Engineer: How does a small protein grip a surface that mixes exposed strand backbone with greasy helical patches bordered by charges? The target is a transglycosylase from Bacilli, possibly a single domain: MGTEHQTCMCDECGTMLLVKGCSKVRKHDDGIREHYIKCPRCRTEYTSYYTNADIRRMQQKVKKLFALRATMKKETAFDLYTKKLKEAQKKLEAAMLQLKEEMSTPHPKISEG

The starting minibinder is: ELSAVEKLLELLQKLKKKGKKSVKEEEEEAESFLKEYLGISPDSPSANISAKKYAEAEEKTEIMLTKFEAVVEND

The two are predicted to dock like this:
Amino acid sequence: MGTEHQTCMCDECGTMLLVKGCSKVRKHDDGIREHYIKCPRCRTEYTSYYTNADIRRMQQKVKKLFALRATMKKETAFDLYTKKLKEAQKKLEAAMLQLKEEMSTPHPKISEG
Amino acid sequence: ELSAVEKLLELLQKLKKKGKKSVKEEEEEAESFLKEYLGISPDSPSANISAKKYAEAEEKTEIMLTKFEAVVEND
């Protein structure tokens, strides 16, 4: 076989994990999808990231901008789209970080008023 | 299913075959990230990295991966 599989070590039990078989996706309410690694021996889960519908829409925007930039023949147009790409990617990264923090933190009680 | 890191390694191999200059900077950035941060290359699997750290790298990789999928598929 030509391609080496990636491995990592479970923090809890020390089992060597073949990532291809341990990488999982789980659906939550509100269109949220969780990507995680699960140890088959001790069943500990390691959350990688979450997406929601808004984040998936941002991912599509980044994909479209990158594809458009690849067709630009003029250097000025290419540079303009590089800037648009960096801005879109920053927004995507911030949204993903925010969602992960929200899912990892107990929801504080919001004051009524 | 392939993880985001595994997908990125595959896509980088495809980009090297195609020789696309328009994504050279991003390709080099991704290779540098994988090498420096994880010690990973197409010839060297993840050695002795914890599952927690690998999961964190998967998040960062997913952000990078999004841009490459469109370029490889469209060309």

Analyst: It has to replace water at the polar groups while covering the nonpolar ones. Every structure and outcome here is a model's prediction, untested by experiment.

Engineer: The first round is K67A, in the binder's third helix, where the lysine rests against target F66. What happens?

Analyst: The modelled interface deteriorates. Alanine still touches F66, but the binder shifts and loses hydrogen bonds to target Q6 and R69. Lysine may help set the docking position, and it stays.

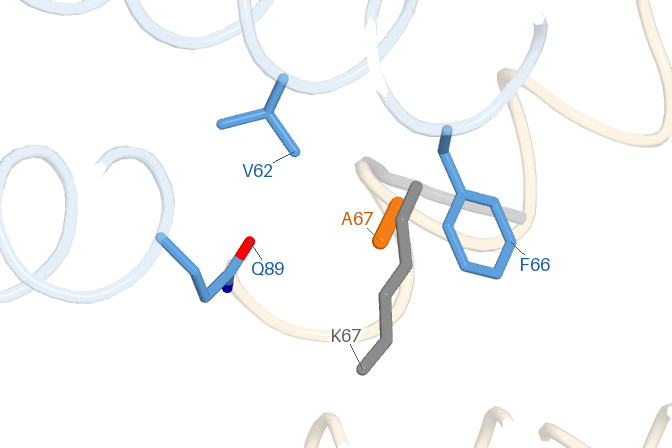
K67A beside target V62, F66 and Q89, with the old side chain gray, the new one orange and target residues blue. Throughout, dashed lines are the polar contacts of just the one model drawn; the description keeps to bonds found in a majority of the models.

Engineer: And A51L, early in that helix? The alanine touches target Y46, and its backbone bonds to target M9 and D11.

Analyst: It ties with the start and is dropped. Leucine keeps those interactions and reaches target C8, C10, L17 and I37, so the contacts don't explain the tie.

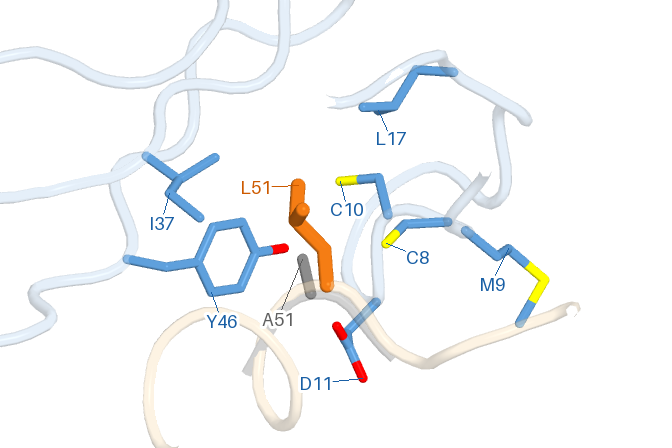
A51L among target C8, C10, L17, I37 and Y46.

Engineer: E62N shortens a third-helix glutamate that hydrogen-bonds to target Y49 and Q59.

Analyst: Predicted binding is essentially unchanged. Asparagine keeps only the bond to Y49, suggesting that the other is dispensable.

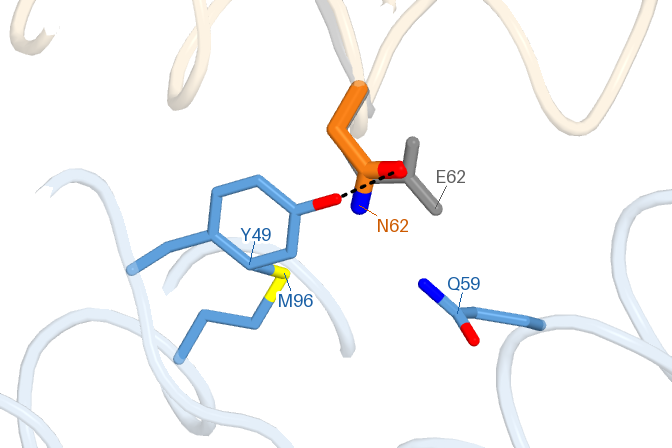
E62N near target Y49, Q59 and M96.

Engineer: What about I49V? This loop isoleucine lies against target C8 and pairs its backbone with target M9.

Analyst: It outperforms the start in silico and becomes the current lead. Valine gives up C8 but keeps the pairing, while binder S46 and A47 gain hydrogen bonds to target H5 and Q6. The smaller side chain may let the loop settle better.

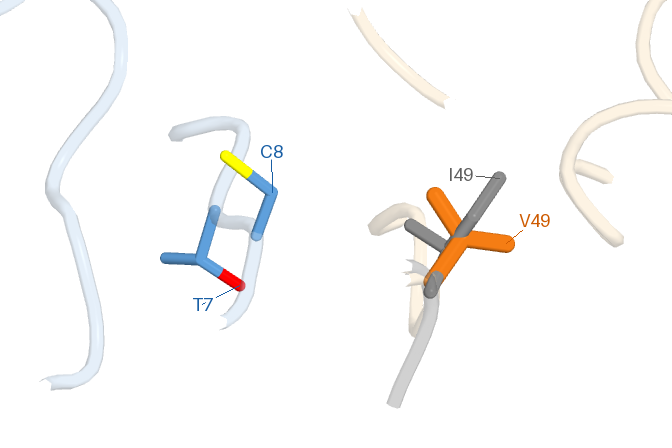
I49V beside target T7 and C8.

Engineer: Next is S3V/K52R/Y54L. Loop residue S3 grazes target V19 and S23. In the third helix, K52 meets target D11 and Y46, and Y54 covers target Q6, C8, V19 and I37.

Analyst: The set is predicted to weaken binding. Valine contacts V19 and arginine mimics lysine, but leucine misses target Q6, and the binder's loop loses bonds there and at target H5. Losing the broad tyrosine ring is a plausible cause, though it isn't isolated.

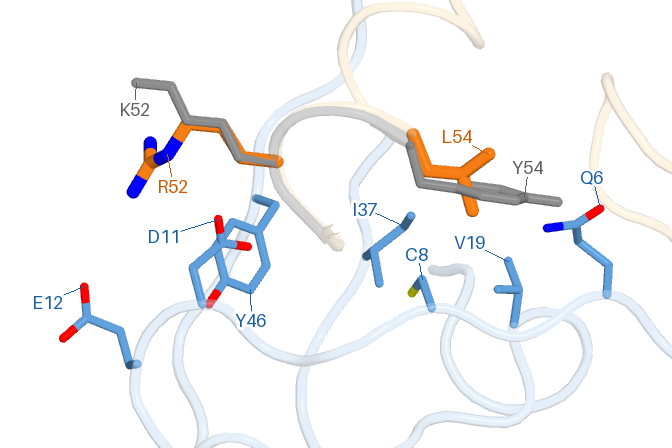
Y54L and K52R with target Q6, C8, D11, V19, I37 and Y46.

Engineer: How does S46A/E59F/I63H fare? Loop residue S46 bonds to target H5. On the third helix, E59 touches target Y49 and forms a salt bridge with target K100, while I63 meets target Q89, E93 and M96.

Analyst: It is level with the current lead. Phenylalanine spreads over target Y49, M96, L97 and K100, alanine loses the hydrogen bond, and histidine sits against target L92 and E93. Gains and losses may cancel.

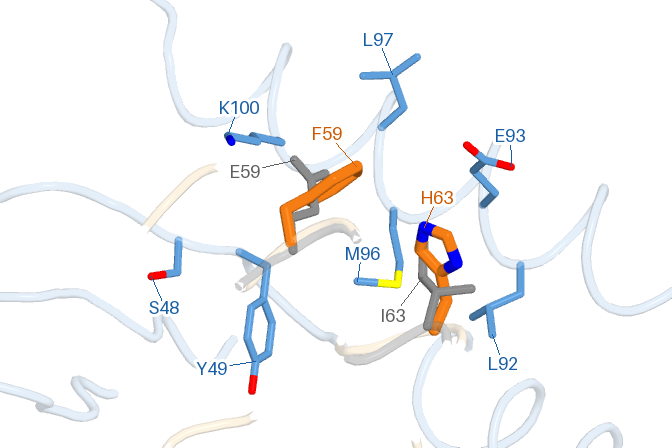
E59F and I63H with target Y49, L92, E93, M96, L97 and K100.

Engineer: K67L puts leucine in place of the lysine against target F66.

Analyst: That design is far less likely to bind, by the model. It has no reliable placement, so there are no contacts to read. Since alanine also fares poorly, this position may need a polar group.

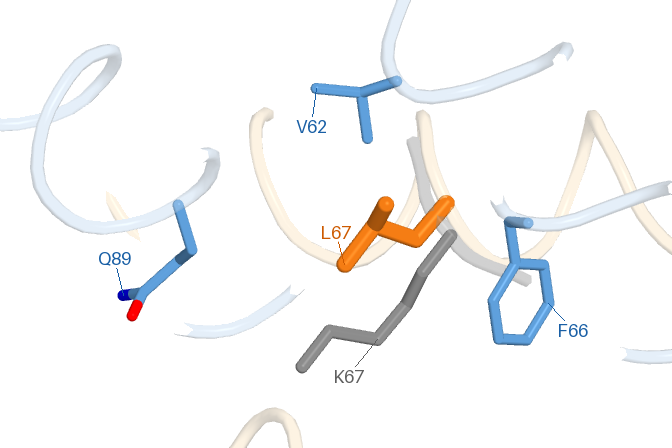
K67L with target V62, F66 and Q89.

Engineer: And E6Q/E59L/K67S? First-helix E6 touches target Q6 and K20, E59 meets target Y49 and K100, and K67 rests on target F66.

Analyst: The modelled interface improves, and all three join I49V in the current lead. Glutamine stays against target Q6. Leucine trades the salt bridge for target M96 and L97 while keeping Y49. Serine retains F66 and hydrogen-bonds to target Q89. Both nonpolar burial and the new bond could help, but their shares can't be separated.

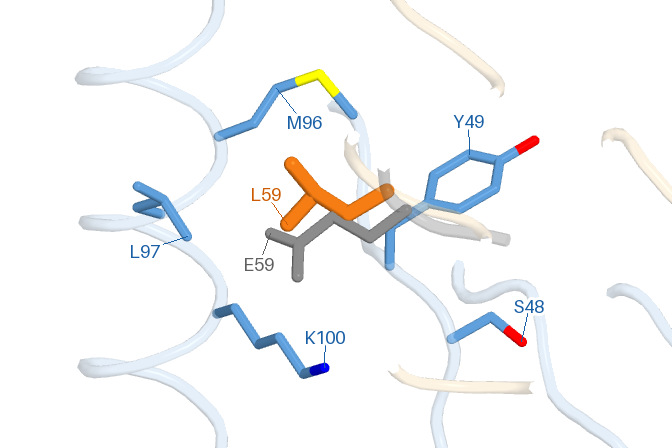
E59L with target Y49, M96, L97 and K100.

Engineer: I40V/A47K/L59V changes two loop residues that skim target Q6 and T7, plus the leucine on target Y49, M96 and L97.

Analyst: It is inferior by the score. The loop positions remain marginal, and V59 falls short of target L97. Valine may be too short, although hydrogen bonds also rearrange around target Q6.

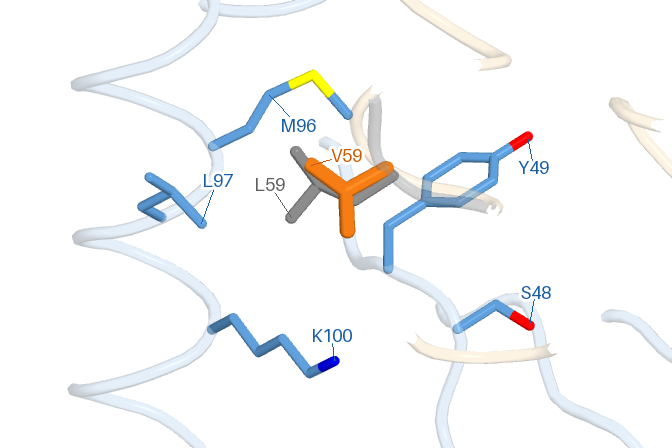
L59V facing target Y49, M96 and L97.

Engineer: What of V49I/L59F/S67T? The valine pairs with target M9, the leucine covers that same patch, and the serine meets target F66 and Q89.

Analyst: This underperforms in silico. The backbone pairing survives and phenylalanine adds target K100, but threonine lacks the bond to Q89. A hydroxyl may help only when well oriented, though any of the three mutations could be responsible.

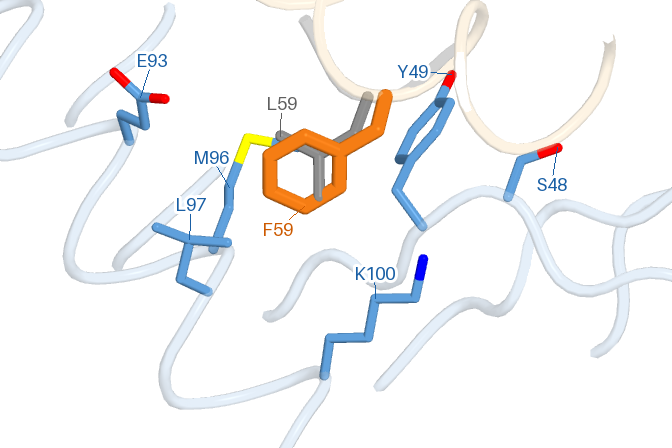
L59F near target Y49, M96, L97 and K100.

Engineer: E10I replaces a first-helix glutamate lying against target T3.

Analyst: It is predicted to strengthen binding and enters the current lead. Isoleucine touches the same threonine, and binder L9 moves there from target Q6. A nonpolar side chain probably covers threonine's methyl group without the cost of stripping water from a charge.

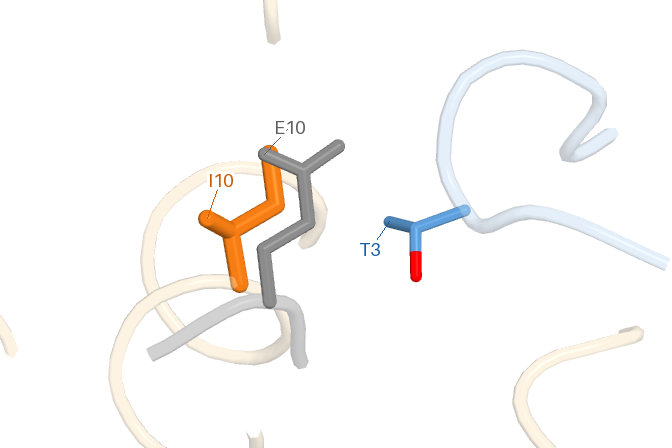
E10I beside target T3.

Engineer: Then Q6Y/E29D/A70H, one in each helix? Binder Q6 bonds to the backbone of target T3 and touches target V19, E29 grazes target K86, and A70 meets target A67.

Analyst: The score scarcely moves. Tyrosine lies against target T3 and E4 without that bond, aspartate makes no lasting contact, and histidine adds target F66. Added packing may offset lost hydrogen bonding.

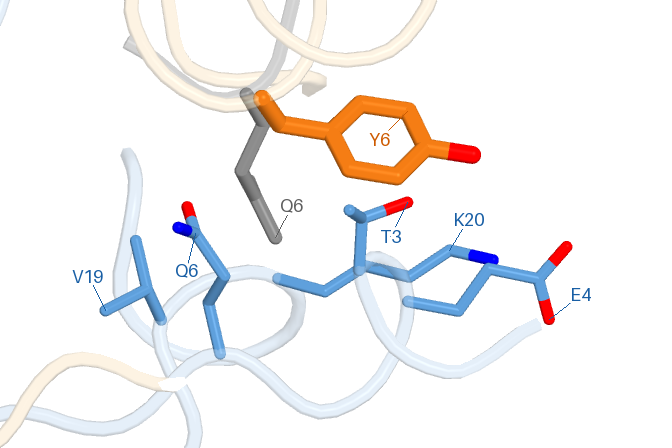
Binder Q6Y near target T3, E4 and V19.

Engineer: Consider S3E/N48D/E58D. S3 skims target V19 and S23, loop residue N48 has no stable partner, and third-helix E58 rests on target S48 and Y49.

Analyst: By the model, this is less likely to bind. E3 touches V19, D48 grazes target M9, and D58 adds a hydrogen bond to S48. However, binder E1 loses its backbone pairing with target K20, and binder L9 and Q13 release target T3, which may outweigh the gains.

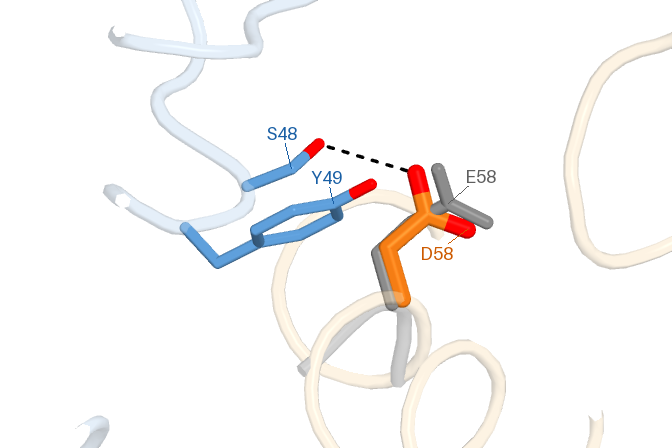
E58D beside target S48 and Y49.

Engineer: V23I enlarges a loop valine at the fringe of target F66 and R69.

Analyst: The modelled interface holds steady. Isoleucine settles on F66, while binder S22 trades target A70 for F78, apparently an even exchange.

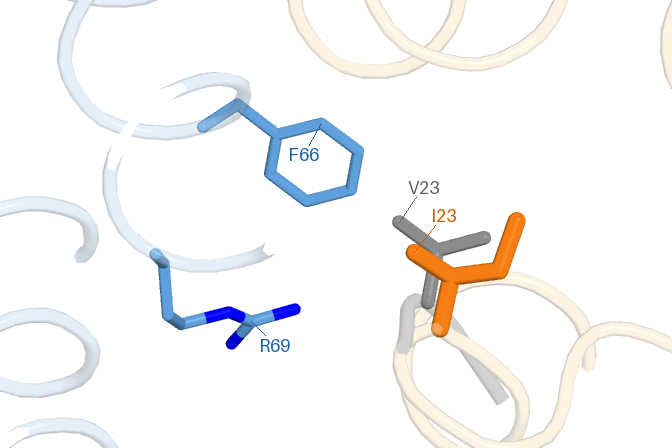
V23I near target F66 and R69.

Engineer: How about Q6N/V23Y/A51L? The glutamine holds target T3 and V19, the valine skims target F66 and R69, and the alanine meets target M9, D11 and Y46.

Analyst: It underperforms the current lead in silico. Tyrosine reaches F66 and leucine again broadens its contacts, but asparagine bonds to target Q6 instead of T3. Binder L9 and Q13 also leave T3, and the pairing with target K20 goes. That loosened grip is again a possible cause.

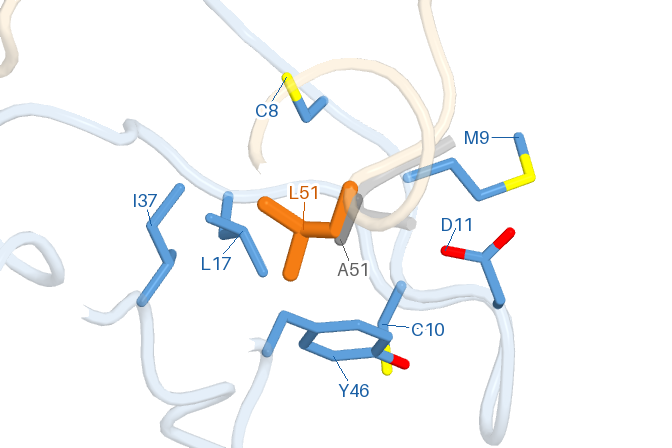
A51L with target C8, C10, L17, I37 and Y46.

Engineer: E26D shortens a second-helix glutamate that touches target F66 and forms a salt bridge with target R69.

Analyst: Predicted binding stays about the same. Aspartate keeps both interactions as nearby contacts reshuffle, so charge may matter more than length.

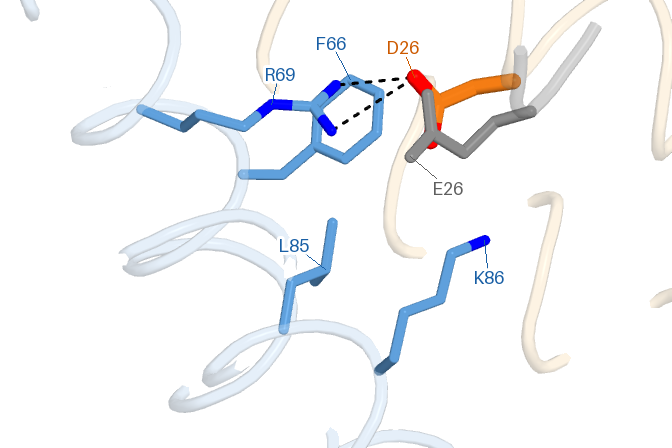
E26D beside target F66 and R69.

Engineer: And F68L, at a third-helix position with no persistent target contact?

Analyst: The two are comparable by the score. Leucine also stays clear of the target, which probably explains the tolerance.

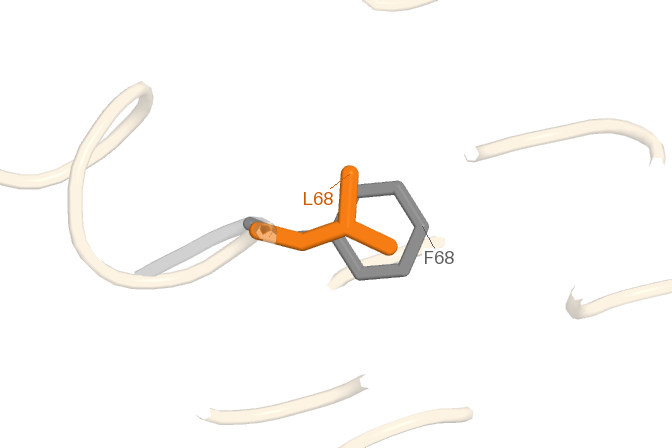
F68L, with no target residue close enough to be drawn.

Engineer: Which design comes out best?

Analyst: The one carrying E6Q/E10I/I49V/E59L/K67S, which is far superior to the start by the score and has a confidently predicted interface: ELSAVQKLLILLQKLKKKGKKSVKEEEEEAESFLKEYLGISPDSPSANVSAKKYAEAELKTEIMLTSFEAVVEND

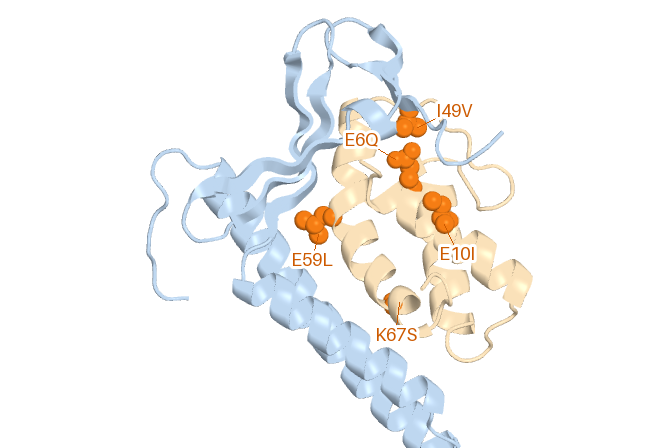
The final complex, with the target pale blue, the binder pale orange and side chains that differ from the start as orange spheres.

Engineer: So what does this target want from a binder?

Analyst: Along the strands, the predictions favor backbone pairing from binder V49 and A51 to target M9, with compact side chains sufficient at both. Nearby, binder S50 bonds to target D11, and the ring of Y54 covers target Q6, C8, V19 and I37. At target T3, they favor nonpolar binder L9 and I10, flanked by hydrogen bonds from binder Q6 and Q13.

Toward the target's helices, the preferred design puts leucine at 59 against target Y49, M96 and L97, isoleucine at 63 beside it, and a small polar serine at 67 bonding to target Q89. The evidence for these choices comes from combined mutations. Either acidic residue at binder 26 pairs with target R69.

The predictions disfavor alanine and especially leucine at 67. Less certainly, they argue against shrinking binder 54 or 59, or loosening the hold on target T3 and K20. Extra bulk at binder 23 or 51 adds contacts without improving predicted binding.